A tryptophan sits on one of the strands of small ribosomal subunit protein bS6 from a Patescibacteria bacterium, at a site that also takes in neighbouring strands, loops and helical residues. This protein is the target for a 64-residue minibinder. Every gain, loss or lack of change described here, like every structure, is a computational estimate, not a measurement.

Target sequence: MDTVQRNYELTYILPGSLTDSEVAQLKTQVEQILKKFSAQVLKNEDWGRRPLAYTIVHEGKKQNDGVYTHVVFALEPSKAPALEREVYLSNVVMRHLLVVAEEVEEEVTPEA

Starting binder: QIIRIKVLAPVGGIEYSDELVLDVYNIKAEEEGLEAVIIDKGFFFDEEYDQYYYVYNIEYREPQ

Predicted starting complex, target first:
Amino acid sequence: MDTVQRNYELTYILPGSLTDSEVAQLKTQVEQILKKFSAQVLKNEDWGRRPLAYTIVHEGKKQNDGVYTHVVFALEPSKAPALEREVYLSNVVMRHLLVVAEEVEEEVTPEA
Amino acid sequence: QIIRIKVLAPVGGIEYSDELVLDVYNIKAEEEGLEAVIIDKGFFFDEEYDQYYYVYNIEYREPQ
């Protein structure tokens, strides 16, 4: 049986008020969710602490900054809705954006 | 340059917003020295996987 996988990008935001240790703890929880669904992580970037584009209330506290993480991973498409739901229900992150990564076949500069 | 992204529409009613999409894609655009602008939005149902997508067409432009 051929397994069909597709690339996805998950960008998530943690409260900017967290310490680096707390951030690392929560990132580990997100990684465990990805492992639960057998997602193959291809790229994991720390986009850093940044001002939010809008105010988010998280756990009864207004947040003005966030810690952004961007993960590219391969996953069987039938699992994507459940993975997204798990991230939502875990309440680990303030916000997340899950997109289907667009395949680009010929316009890539190999070294840049 | 225009990219088309498909945001997985949540079954459980999770809210996405244009501000979140722009926030994320402006960070990506900054890596290229550009800014992101939403030029069109749509909605797509993928019958093969029983999945809904919010579709965004985003242009990367030179900053003003």

Each step makes substitutions in the binder and is compared with the working design, the best one up to that point.

Problem. The binder receives tyrosine in place of Leu8, glutamate in place of Ile14, glutamine in place of Asp23 and isoleucine in place of Val24. Leu8, on the first strand, touches target Ala80 and Pro81 and pairs its backbone with target Leu98. Loop residue Ile14 meets target Tyr88. On the helix, Asp23 touches target Ala53 and hydrogen-bonds to target Tyr68, while Val24 lies against target Thr11, Trp47 and Leu97. What happens?

Solution. The variant ranks about the same and is not kept. Tyr8 trades target Ala80 for Glu84, and the other new side chains retain their partners, which may explain the tie.

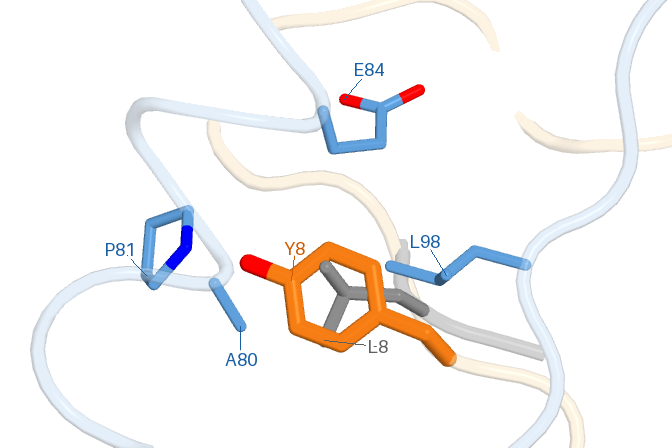
Tyrosine in place of binder Leu8 near target Ala80, Pro81, Glu84 and Leu98, with the old side chain gray, the new one orange and target residues blue. Only one of the repeated predictions is pictured each time, with dashes for its possible hydrogen bonds; the discussion ignores those that don't recur across predictions.

Problem. Binder Gly13, in a loop, has no steady contact with the target. What does alanine in place of Gly13 do?

Solution. Predicted binding is essentially unchanged, and the working design stands. The added methyl group finds no lasting partner in this pose.

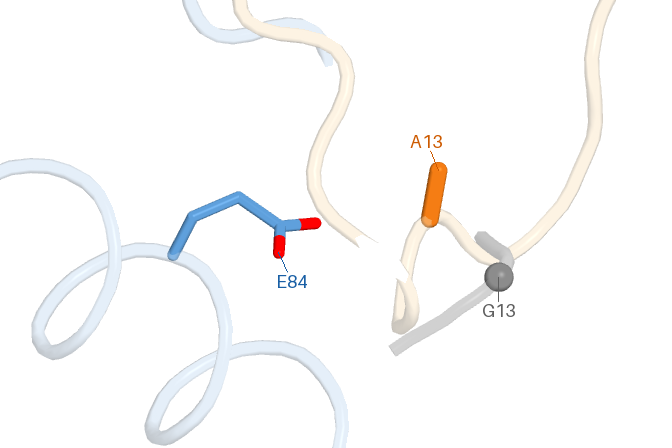
Alanine in place of binder Gly13 near target Glu84, with the old binder overlaid on the new pose.

Problem. Binder Leu8 rests against target Ala80, Pro81 and Leu98, sharing backbone hydrogen bonding with the last. How does aspartate in place of Leu8 fare?

Solution. It is predicted to improve binding and joins the working design. The pose shifts, and Asp8 takes over from binder Lys6 as the backbone partner of target Val100. Binder Pro10 reaches target Ala80, and the backbone of binder Gly13 bonds to target Glu84. The benefit probably comes from this new strand alignment, which a large side chain such as leucine or tyrosine may discourage.

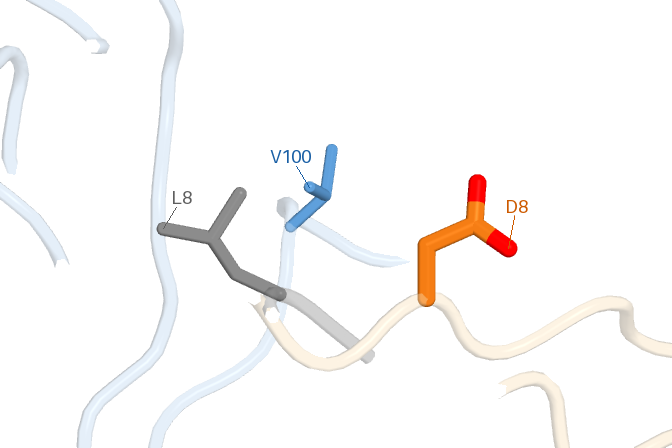
Aspartate in place of binder Leu8 beside target Val100, with the old binder overlaid on the new pose.

Problem. Binder Asp23 now touches target Ala53, Tyr54 and Tyr68, hydrogen-bonding to Tyr68. What follows from valine in place of Asp23?

Solution. The design ranks worse, so aspartate stays. Valine touches only target Tyr68 and cannot hydrogen-bond through its side chain, and binder Asp8 loses its backbone pairing. Since glutamine kept the bond in an earlier neutral step, polarity may matter more here than charge.

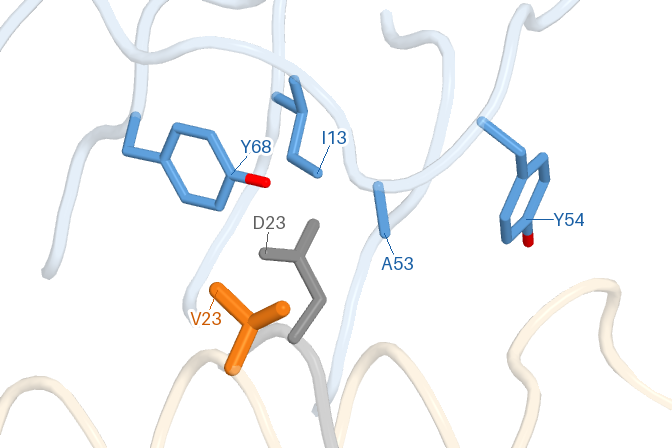
Valine in place of binder Asp23 among target Ile13, Ala53, Tyr54 and Tyr68.

Problem. Consider asparagine in place of Arg4, histidine in place of Lys6, tyrosine in place of Val24 and tryptophan in place of Gln51. On the binder's first strand, Arg4 pairs its backbone with target Glu105, and Lys6 grazes target Glu103 and Glu105. Val24 sits against target Thr11, Trp47 and Leu97, while third-strand Gln51 brushes target Pro77, Ser78 and Pro81. What is their joint effect?

Solution. They are expected to reduce affinity sharply and are dropped. The pose shifts: Asn4 loses contact, His6 pairs with target Val100, and Trp51 settles against the residues glutamine brushed. Tyr24 leaves target Trp47 and reaches Ile13, Tyr68 and His96. Its ring may be too large for valine's spot, though no single substitution can be blamed.

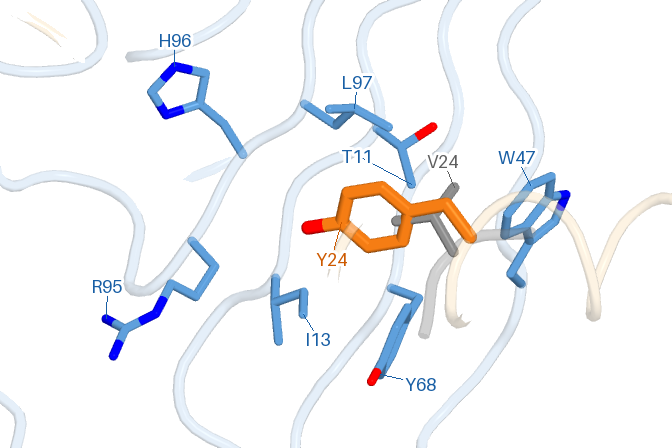
Tyrosine in place of binder Val24 among target Thr11, Ile13, Trp47, Tyr68, Arg95, His96 and Leu97.

Problem. Binder Val24 occupies the space beside target Thr11, Trp47 and Leu97. What about glycine in place of Val24?

Solution. By the model, this design is far less likely to bind, and valine is retained. Gly24 makes only glancing contact with target Trp47. Removing the side chain probably leaves a largely nonpolar patch uncovered, and glycine also tends to destabilize helices.

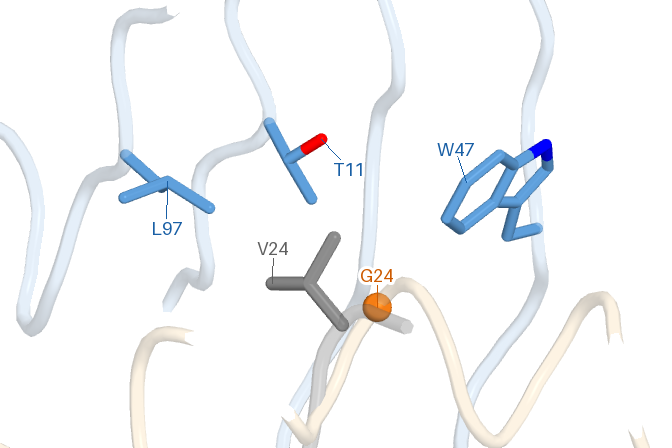
Glycine in place of binder Val24 facing target Thr11, Trp47 and Leu97.

Problem. From its loop, binder Tyr16 lies against target His96 and Leu97 and hydrogen-bonds to the backbone of target Leu98. What comes of tryptophan in place of Tyr16?

Solution. The substitution is predicted to diminish binding and is set aside. Trp16 only skims target Leu97, the bond to Leu98 disappears, and binder Asp8 and Gly13 lose their backbone bonds. The larger ring apparently cannot reproduce tyrosine's fit or its hydroxyl's position.

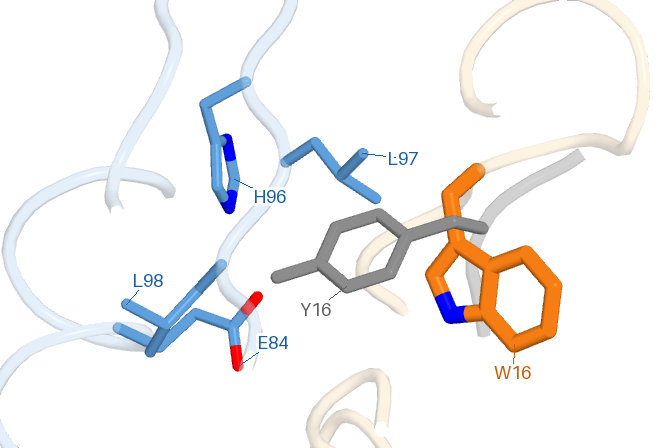
Tryptophan in place of binder Tyr16 near target Glu84, His96, Leu97 and Leu98.

Problem. On the binder's helix, Glu19 leans against target Tyr54. How does tyrosine in place of Glu19 compare?

Solution. It ranks worse and is not adopted. Tyr19 still meets target Tyr54, but the pose shifts, binder Lys6 reclaims target Val100, and binder Asp8 ends up near the like charge of target Glu84. That rearrangement may be the cost, though the local contact does not explain it.

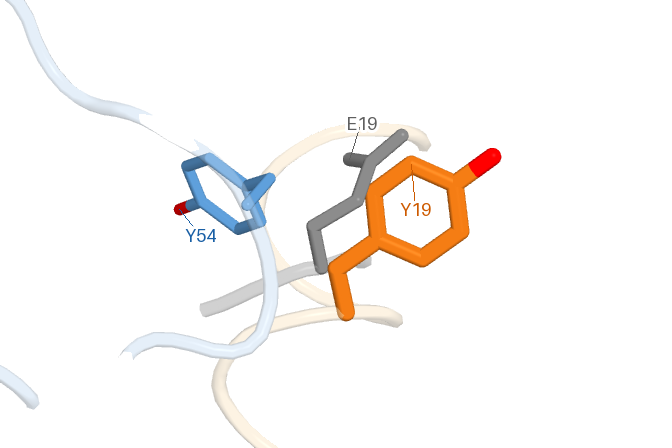
Tyrosine in place of binder Glu19 beside target Tyr54.

Problem. Binder Tyr53, on the third strand, touches target Val100 and hydrogen-bonds to target Arg6. What is the effect of tryptophan in place of Tyr53?

Solution. Predicted binding is impaired, so tyrosine remains. Trp53 keeps the contact with target Val100 but loses the bond to Arg6, suggesting that an aromatic ring supplies only part of what this spot favors.

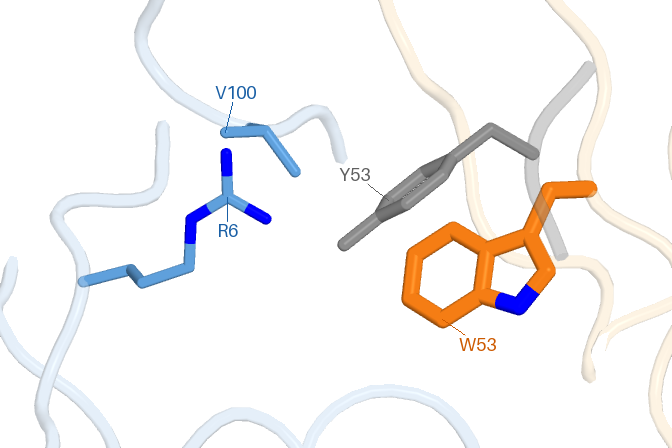
Tryptophan in place of binder Tyr53 near target Arg6 and Val100.

Problem. Binder Tyr16 contacts target His96 and Leu97 and bonds to the target's Leu98 backbone. What results from phenylalanine in place of Tyr16?

Solution. This is expected to reduce affinity, and the working design is unchanged. Phe16 retains only target Leu97, and binder Lys6 displaces Asp8 at target Val100. Because phenylalanine differs only in lacking the hydroxyl, that group probably anchors the loop, consistent with the tryptophan result.

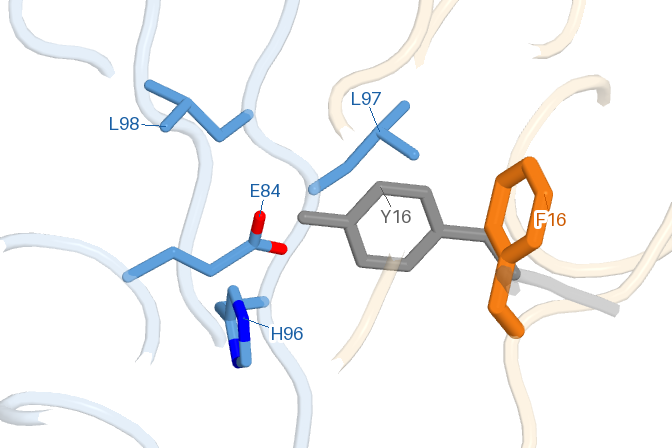
Phenylalanine in place of binder Tyr16 near target Glu84, His96, Leu97 and Leu98.

Problem. In the working design, the backbone of binder Gly13 hydrogen-bonds to target Glu84. What does alanine in place of Gly13 do in this setting?

Solution. It is predicted to boost binding and is carried forward. Ala13 keeps the bond and adds contact with target Arg85 and Tyr88, while binder Ile14 gains target His96. The same substitution was neutral before Asp8 arrived. The shifted pose has presumably brought the loop close enough to the target's helix for a methyl group to matter.

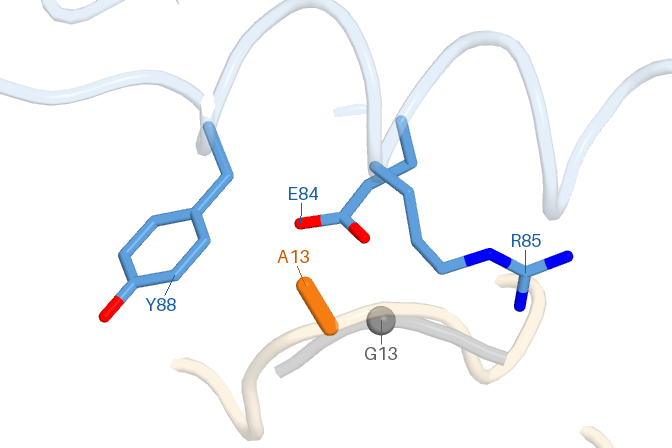
Alanine in place of binder Gly13 beside target Glu84, Arg85 and Tyr88.

Problem. Binder Val55, on the third strand, makes no lasting target contact. How does the design respond to glutamate in place of Val55?

Solution. It ranks far worse, and the substitution is discarded. Glu55 also stays clear of the target. Binder Ile14 loses target His96 and binder Tyr16 gains a bond to target Glu84, but these changes hardly explain so large a drop. Exchanging a strand-favoring, nonpolar residue for a charged one may disturb the binder's own fold.

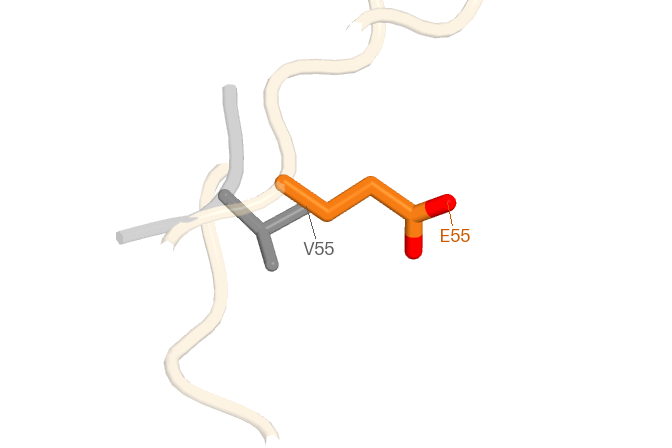
Glutamate in place of binder Val55, with no target residue near enough to draw.

Problem. Take proline in place of Asp8, proline in place of Ala9, asparagine in place of Asp23 and lysine in place of Ile27. Binder Asp8 pairs with target Val100, and its strand neighbour Ala9 grazes target Leu98 and Val99. On the helix, Asp23 touches target Ala53 and Tyr54 and bonds to Tyr68, while Ile27 meets target Trp47, Arg50 and Tyr68. What do these do together?

Solution. They are predicted to impair binding severely, and none is kept. Pro8 touches target Leu98 without backbone pairing, and Pro9 brushes target Glu84. Asn23 keeps only target Tyr68, bond included, and Lys27 keeps only target Trp47. Proline lacks the amide hydrogen used in strand pairing, and lysine brings positive charge toward target Arg50. Either could contribute, but this step cannot separate the causes.

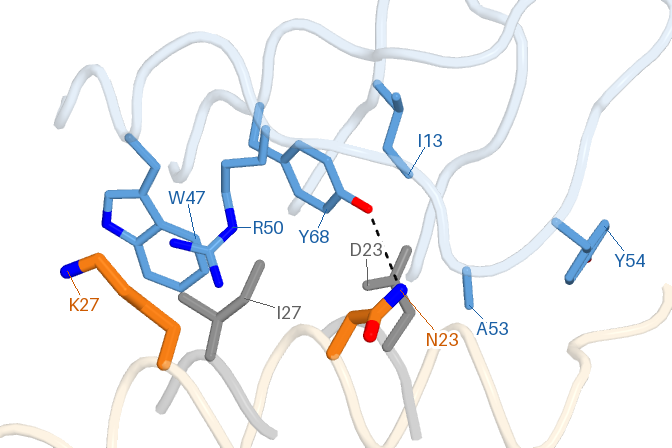
Asparagine in place of binder Asp23 and lysine in place of binder Ile27, with target Ile13, Trp47, Arg50, Ala53, Tyr54 and Tyr68.

Problem. Consider isoleucine in place of Val24, leucine in place of Glu32, glycine in place of Gln51 and phenylalanine in place of Tyr56. Binder Val24 contacts target Thr11, Trp47 and Leu97, and Gln51 now touches target Pro81 and bonds to the backbone of target Pro77. Glu32 on the helix and Tyr56 on the third strand have no steady target partners. What is their joint effect?

Solution. The set is expected to enhance affinity, and all four enter the working design. Ile24 keeps valine's partners, binder Leu20 gains target Arg95, and Leu32, Gly51 and Phe56 make no lasting target contact. Isoleucine may fill the space more fully, but it also appeared in a neutral combination, so the credit cannot be assigned.

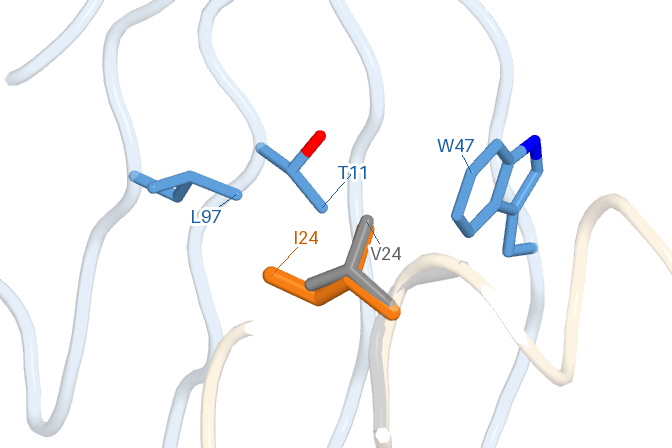
Isoleucine in place of binder Val24 against target Thr11, Trp47 and Leu97.

Problem. Binder Tyr53 still bonds to target Arg6 and rests on target Val100. What follows from lysine in place of Tyr53?

Solution. The model makes binding far less likely, so tyrosine stays. Lys53 holds neither partner, and its charge may be repelled by target Arg6. Tryptophan, which kept the nonpolar contact, cost less, suggesting that both ring and hydroxyl contribute.

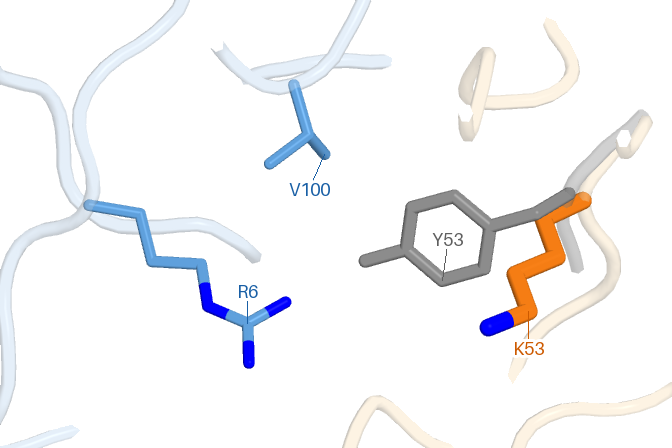
Lysine in place of binder Tyr53 near target Arg6 and Val100.

Problem. On the binder's helix, Leu20 lies against target Arg95. How does histidine in place of Leu20 fare?

Solution. It ranks worse and is left out. His20 keeps target Arg95, adds target His96 and hydrogen-bonds to that residue's backbone. These gains do not explain the decline, although partly burying a polar ring could cost more than the bond returns.

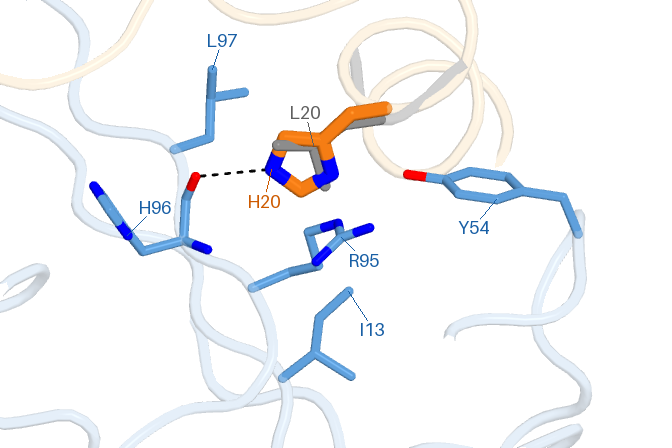
Histidine in place of binder Leu20 among target Ile13, Tyr54, Arg95, His96 and Leu97.

The best design overall carries Asp8, Ala13, Ile24, Leu32, Gly51 and Phe56. It ranks far better than the start, and its interface is predicted with confidence.

Final binder: QIIRIKVDAPVGAIEYSDELVLDIYNIKAEELGLEAVIIDKGFFFDEEYDGYYYVFNIEYREPQ

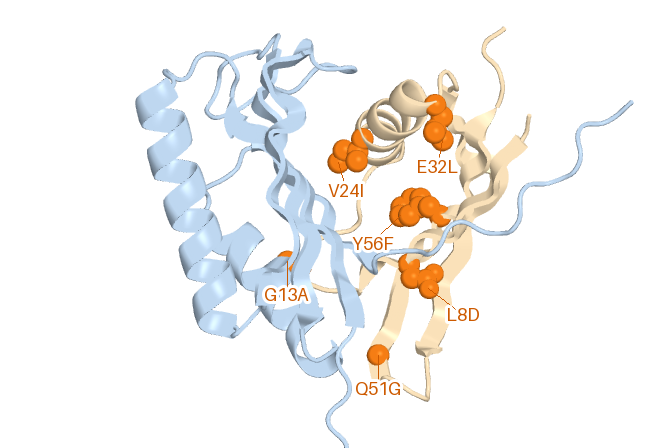
The final complex, with the target pale blue, the binder pale orange and side chains that differ from the start as orange spheres.

The predictions favor a binder whose first strand pairs with target Val100 through Asp8, with alanine at binder position 13 then fitting against target Glu84, Arg85 and Tyr88. They favor tyrosine at binder positions 16 and 53, combining ring contacts with hydrogen bonds to the target's Leu98 backbone and Arg6, respectively. On the binder's helix, position 24 suits a branched nonpolar side chain against target Thr11, Trp47 and Leu97, and position 23 suits a polar partner for target Tyr68. Binder Ile27 also covers target Trp47, while binder Lys28 and Glu30 form salt bridges with target Glu9 and Arg50, though none of these was tested alone.

In the binder, the predictions argue against glycine at 24, valine at 23, other aromatics at 16 or 53, lysine at 53, the rings tried at 19 and 20, and glutamate at 55, even though that position does not touch the target. Prolines in the pairing strand, tyrosine at 24 and lysine at 27 are also suspect, but only on the evidence of combined substitutions.